# Nanobody design against Escherichia coli NimR

Target, the HTH araC/xylS-type domain of the transcriptional regulator NimR: PKIRTMVEMMAKGPVEWGALGQWAGFFAMSERNLARLIVKETGLSFRQWRQQLQLIMALQGLVKGDTVQKVAHTLGYDSTTAFITMFKKGLGQTPGRYIAR

Starting nanobody (both chains are numbered sequentially): QVQLVESGGGSVQAGGSLRLSCAASGKDIIFALRGWFRQAPGKEREGVAALNTLLGTTYYADSVKGRFTVSLDNAKNTVYLQMNSLKPEDTALYYCAAALLFTNNALRESFYHYWGQGTQVTVSA

The predicted pose of the binder on its target:
Amino acid sequence: PKIRTMVEMMAKGPVEWGALGQWAGFFAMSERNLARLIVKETGLSFRQWRQQLQLIMALQGLVKGDTVQKVAHTLGYDSTTAFITMFKKGLGQTPGRYIAR
Amino acid sequence: QVQLVESGGGSVQAGGSLRLSCAASGKDIIFALRGWFRQAPGKEREGVAALNTLLGTTYYADSVKGRFTVSLDNAKNTVYLQMNSLKPEDTALYYCAAALLFTNNALRESFYHYWGQGTQVTVSA
């Protein structure tokens, strides 16, 4: 299915963080139909689902030993503080505390 | 190079208990879902239990609720399925599986990309 393909492409190499329209174009679908498919298959909006991807990518970098600053930069955050805020809202703990648990 | 290896299968009489283990190898990979599936002879594979490793949320098929418990040991990267009050209907080949991303359809096998080889559980009447 298309959702599995998106996950596999993101996990295997250069990650495309593109907007819904870029993915819709890749699959030759309308944005509306792809958005509906994502909700049907995951129970999450595209934005929520993409945020989960960001959290997973952040964790992968932290587990590899990347600094919080490097991870924030790689994900496109303007500041480490903004990244920490997003991470804490998503997983309930700061990156440092989450990794230590 | 992700490998999932099940263990703990075997034979038990009805009413008994077994604990299945699933060790994951593969440094630097975080799986948002770890799940257990089973396939009885002549039937389609079905989801049994799953765990959202990021939030700790668990999911169970109705047929096993209250009897089976899924848990995770992060230090060993191992997920467990504690199976209590076993019935002959639980006889099946049990597979562990993992997915990179969370979905609310956590018992739907199509979202799982990594699978073990399976371990047999046999429950005698």

All structures and outcomes here are computed predictions, and no binding has been measured.

## 1. L100H and S110D

Both substitutions fall in the nanobody's CDR3. The starting design has no reliable pose, so neither Leu100 nor Ser110 has known contacts. The variant probably binds worse, according to the prediction. It also lacks a reliable pose, leaving the result unexplained.

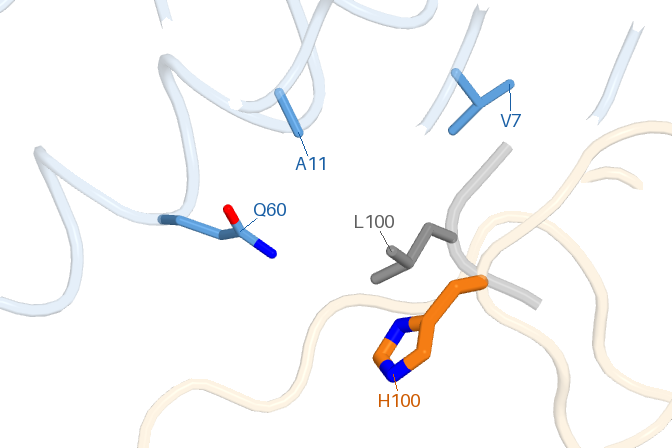
L100H is shown with target Val7, Ala11 and Gln60, with the old side chain gray, the new one orange and target residues blue. These views use one predicted model apiece and draw its polar contacts as dashes; a bond that most other predictions lack is treated as absent in the text.

## 2. A32L and T103N

Ala32 in CDR1 grows to leucine, and Thr103 in CDR3 becomes asparagine; neither has an assignable partner. In predicted binding, this is a step backward from the starting design. Placement remains uncertain, so contacts offer no reason.

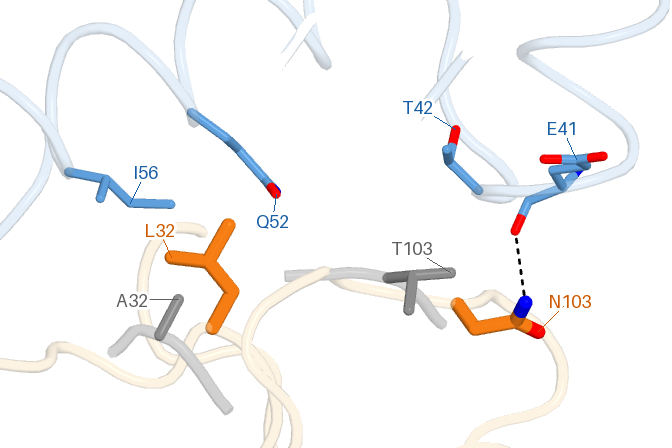
T103N and A32L are shown with target Glu41, Thr42, Gln52 and Ile56.

## 3. A32L and S110N

The same CDR1 substitution now accompanies asparagine at CDR3 position 110, again without known contacts. Computed against the start, the outcome is negative for binding. The pose stays unresolved, and although Leu32 recurs, it is never tested alone.

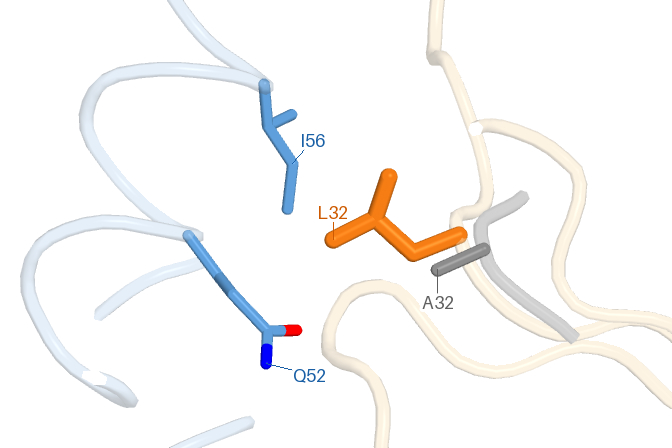
A32L is shown with target Gln52 and Ile56.

## 4. A32G and F102K

Ala32 loses its methyl group, and CDR3 Phe102 trades its ring for a positive charge. Neither original residue can be placed on the target. It seems from the model that this variant binds less strongly than the start. No dependable interface emerges to explain why.

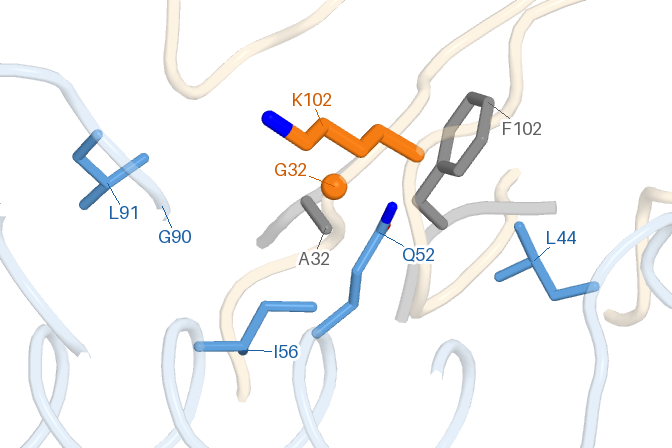
F102K and A32G are shown with target Leu44, Gln52, Ile56, Gly90 and Leu91.

## 5. L101F and S110D

CDR3 Leu101 becomes aromatic and Ser110 acidic, both without established partners. The variant is predicted to bind better and becomes the current lead.

A credible pose appears, with Phe101 against target Ile3, Val7 and Trp49, and Asp110 grazing target Arg4. A broad ring plausibly anchors the loop on this hydrophobic patch. S110D also appeared in variant 1 without producing a pose, which points toward Phe101 but does not isolate it.

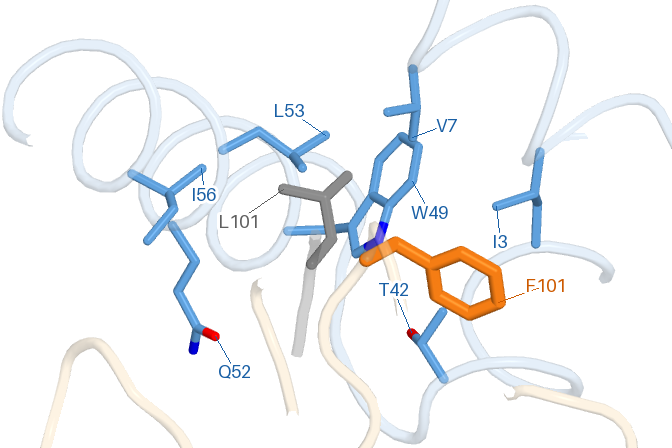
L101F is shown with target Ile3, Val7, Trp49 and nearby residues.

## 6. N104Q and H113E

In CDR3, Asn104 shares a backbone-to-backbone hydrogen bond with target Thr42, while His113 rests on target Arg4. In predicted binding, substituting glutamine and glutamate is neither a gain nor a loss, and the current lead stays.

Gln104 keeps the bond, which needs no particular side chain, and adds contact with target Gly43. Glu113 forms a salt bridge with Arg4. Exposed charge pairs often barely repay the cost of shedding water, which may apply here.

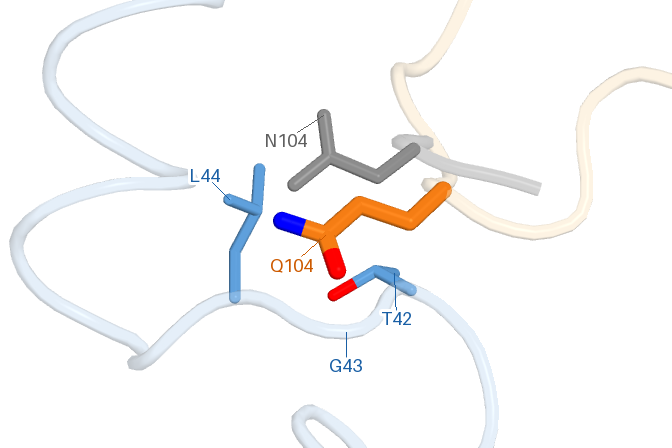
N104Q is shown with target Thr42, Gly43 and Leu44.

## 7. F31W and T103H

CDR1 Phe31 brushes target Ile56. CDR3 Thr103 lies against target Thr42 and hydrogen-bonds to the backbone of Glu41. Computed against the current lead, enlarging both is strongly negative for binding.

The pose becomes unreliable. Histidine may be unable to reproduce threonine's compact fit, though the bulkier Trp31 could also be responsible.

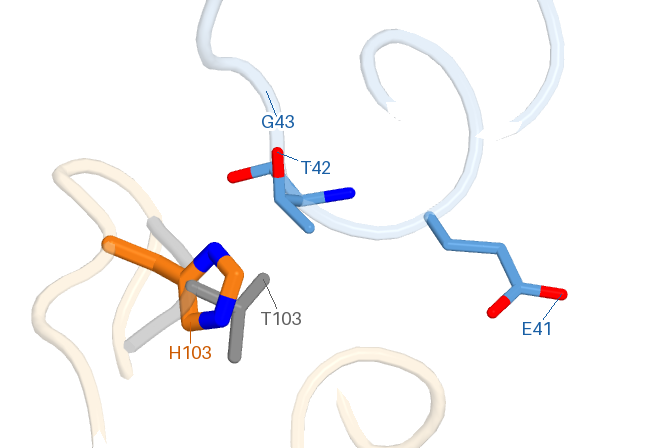
T103H is shown with target Glu41, Thr42 and Gly43.

## 8. L54M and L55S

In CDR2, the nanobody's Leu54 contacts target Gln52, Leu55, Ile56 and Leu91, while its own Leu55 skims target Gln52 and Gly90. The variant seems, in the model, to bind about as strongly as the current lead and is not retained.

Met54 keeps the three hydrophobic partners, and Ser55 makes no consistent contact. Elsewhere, nanobody Phe102 leaves Ile56 and His113 leaves Arg4. Methionine apparently stands in for leucine, and the leucine at nanobody position 55 may contribute little.

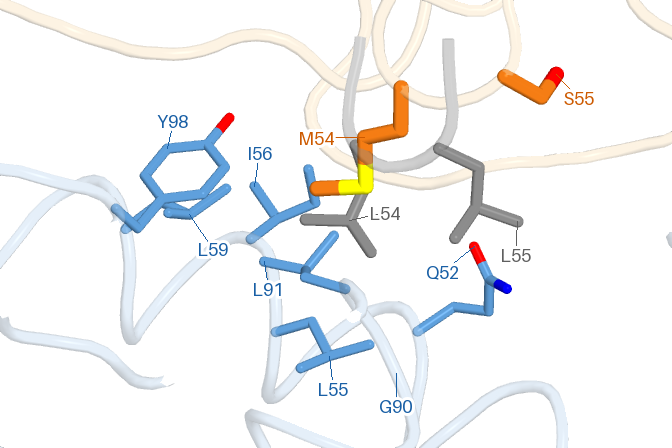
L54M and L55S are shown with target Gln52, Leu55, Ile56, Gly90, Leu91 and nearby residues.

## 9. L100H and F102W

CDR3 Leu100 only grazes target Val7 and Leu53, while Phe102 sits against target Gln52 and Ile56. The variant is predicted to bind far better and becomes the current lead.

Trp102 lies against Gln52 and hydrogen-bonds to it through its own backbone; His100 lightly touches Ile56. Nanobody Asn104 gains a bond to the backbone of target Gly43, although Ile30 loses target Gln60 and Val63, and Leu54 loses target Leu55. The larger ring may seat CDR3 more favorably, but the two substitutions cannot be separated.

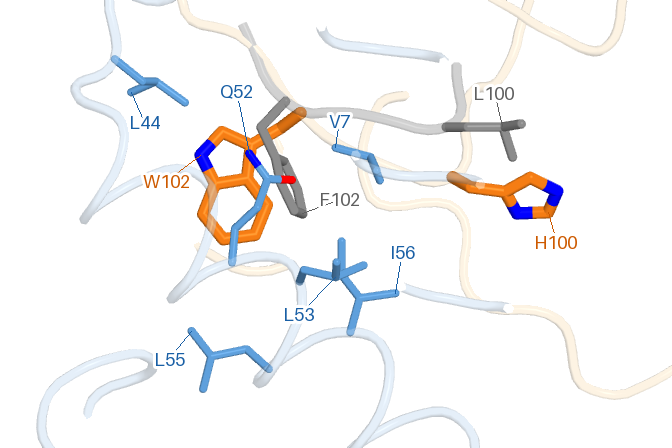
F102W and L100H are shown with target Val7, Gln52, Leu53, Ile56 and nearby residues.

## 10. H100L and F101L

Both CDR3 positions revert to leucine. In the current lead, His100 brushes target Ile56 and Phe101 presses against it. In predicted binding, the reversion is a step backward.

Leu100 grazes target Val7 and Ile56, Leu101 meets Trp49, Gln52 and Leu53, and nanobody Asp28 loses target Val63. Leucine still finds partners at 101, so the contacts give no clear explanation; the ring may simply fill the space better.

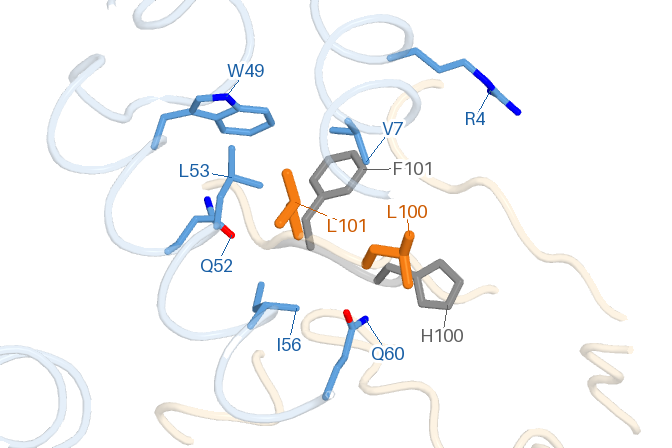
F101L and H100L are shown with target Val7, Trp49, Gln52, Leu53, Ile56 and nearby residues.

## 11. F101L and W102L

Leucines replace both central CDR3 rings: Phe101, on target Ile56, and Trp102, on target Gln52. Computed against the current lead, the outcome is strongly negative for binding.

No trustworthy pose remains. Variant 10 retained one with Leu101 beside Trp102, suggesting that tryptophan provides support leucine cannot, although position 100 also differs.

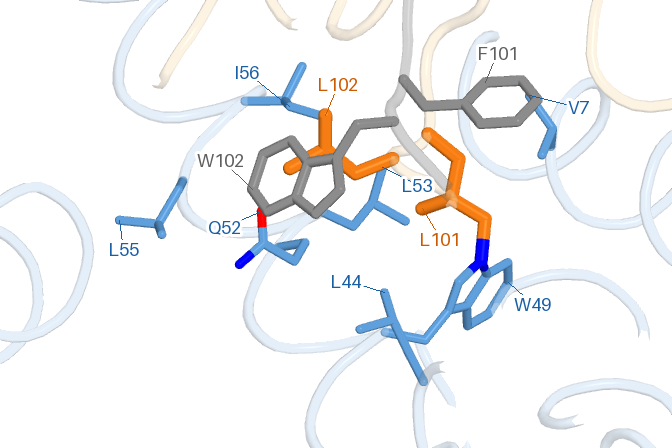
F101L and W102L are shown with target Trp49, Gln52, Ile56 and nearby residues.

## 12. L55R and H113Y

CDR2 Leu55 rests on target Leu91, and CDR3 His113 on target Arg4. It seems from the model that the variant binds more strongly, and it becomes the current lead.

Arg55 hydrogen-bonds to the backbone of target Gly90, while Tyr113 lies along target Val7, Glu8 and Ala11. Nanobody Thr103 gains a bond to the backbone of Thr42. Arginine is a long-reaching hydrogen-bond donor and tyrosine can cover a helix face, so either could account for the gain.

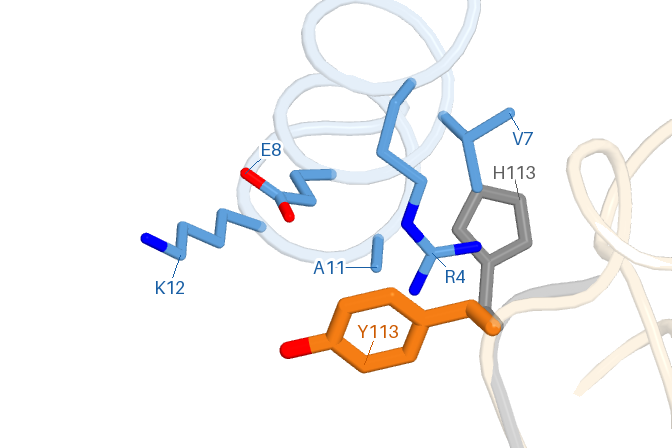
H113Y is shown with target Arg4, Val7, Glu8, Ala11 and Lys12, with the previous nanobody overlaid on the new pose.

## 13. F101L and T103G

In the current lead, CDR3 Phe101 contacts target Val7, Met10 and Trp49, while Thr103 rests on target Thr42 and bonds to its backbone. The variant probably binds far worse, according to the prediction.

Its placement is no longer dependable. Glycine removes the hydroxyl and adds flexibility, which likely compounds the loss of the ring.

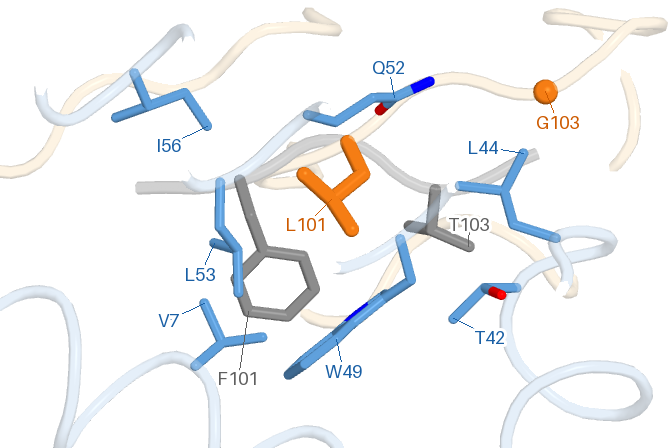
F101L and T103G are shown with target Val7, Thr42, Trp49 and nearby residues.

## 14. F101S and W102S

Serines replace CDR3 Phe101, on target Val7, Met10 and Trp49, and Trp102, on target Gln52. In predicted binding, this is a large step backward from the current lead.

The model cannot settle on a pose. Small polar side chains presumably leave uncovered the surface that the rings buried.

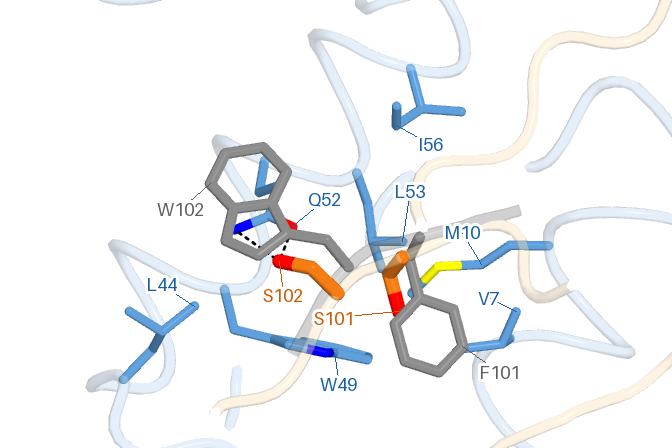
F101S and W102S are shown with target Val7, Met10, Trp49, Gln52 and nearby residues.

## 15. D28V and T103L

CDR1 Asp28 skims target Val63 and Lys64, while CDR3 Thr103 contacts and bonds to target Thr42. Computed against the current lead, making both hydrophobic is strongly negative for binding.

A reliable pose is again lost. Leucine cannot offer a side-chain hydrogen bond, a likely cost, though losing Asp28's charge may also matter.

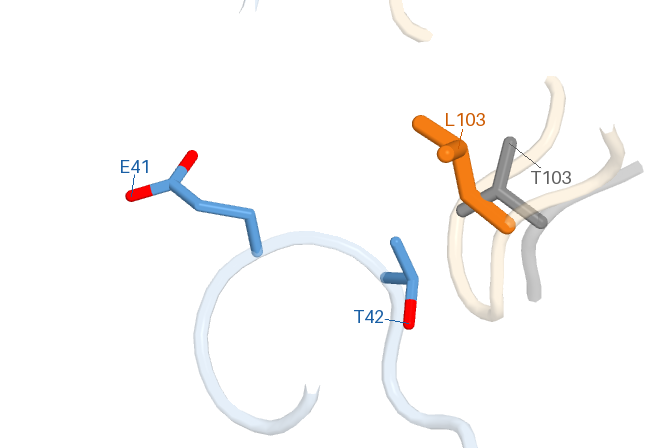
T103L is shown with target Glu41 and Thr42, with the variant overlaid on the earlier design's pose.

## 16. T53N and L54I

In CDR2, Thr53 grazes target Tyr98 and Arg101. Leu54 contacts target Leu59 and bonds through its backbone to Tyr98. The variant seems, in the model, to bind less strongly than the current lead.

Asn53 and Ile54 preserve those contacts, Ile54 adds target Ile56 and Leu91, and nanobody Trp102 also reaches Ile56. These extra contacts do not explain the decline.

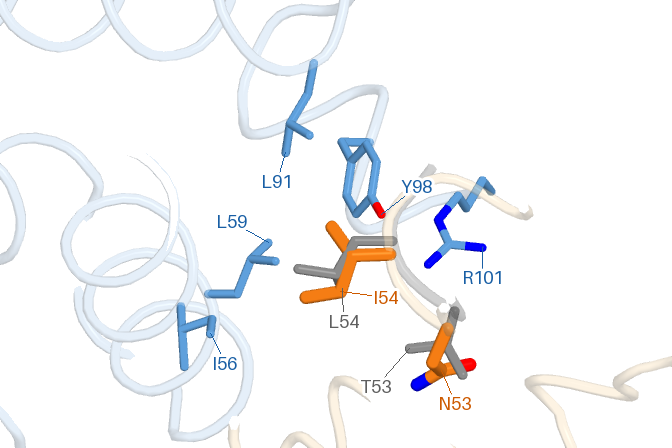
L54I and T53N are shown with target Ile56, Leu59, Leu91, Tyr98 and Arg101.

## What the predictions favor

Variant 12 is the best overall, carrying L55R, L100H, L101F, F102W, S110D and H113Y. It is predicted to bind far better than the start, with moderate confidence in its interface.

Final nanobody: QVQLVESGGGSVQAGGSLRLSCAASGKDIIFALRGWFRQAPGKEREGVAALNTLRGTTYYADSVKGRFTVSLDNAKNTVYLQMNSLKPEDTALYYCAAAHFWTNNALREDFYYYWGQGTQVTVSA

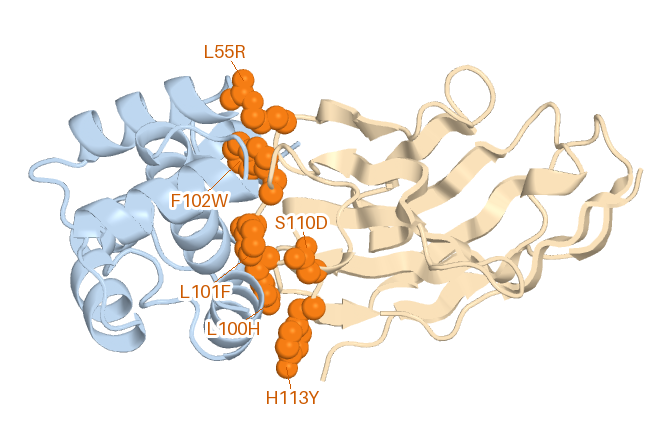
The final complex shows the target in pale blue, the nanobody in pale orange and the substituted side chains as orange spheres.

CDR3 carries most of the modelled interface. The predictions favor aromatic side chains there: Phe101 on target Val7, Met10 and Trp49, Trp102 on Gln52, and Tyr113 along Val7, Glu8 and Ala11, with His100 also meeting Ala11.

The target's Glu41–Gly43 stretch suits polar partners. Nanobody Thr103, Asn104 and Asn105 bond to its backbone, and Arg108 forms a salt bridge with Glu41. Nearby, nanobody Phe111 covers target Ile3, Glu41 and Thr42, while the backbones of Asp110 and Tyr112 bond to target Arg4.

Outside CDR3, the model places hydrophobic Ile30 on target Ile56, Leu59, Gln60 and Val63, Leu54 on target Leu59, and the donor Arg55 at the backbone of target Gly90.

The predictions argue against shrinking the rings at 101 and 102 or replacing Thr103, although every such substitution was tested alongside another. They also caution against judging by contacts alone, since neither the salt bridge from Glu113 nor the extra packing of Ile54 came with a predicted gain.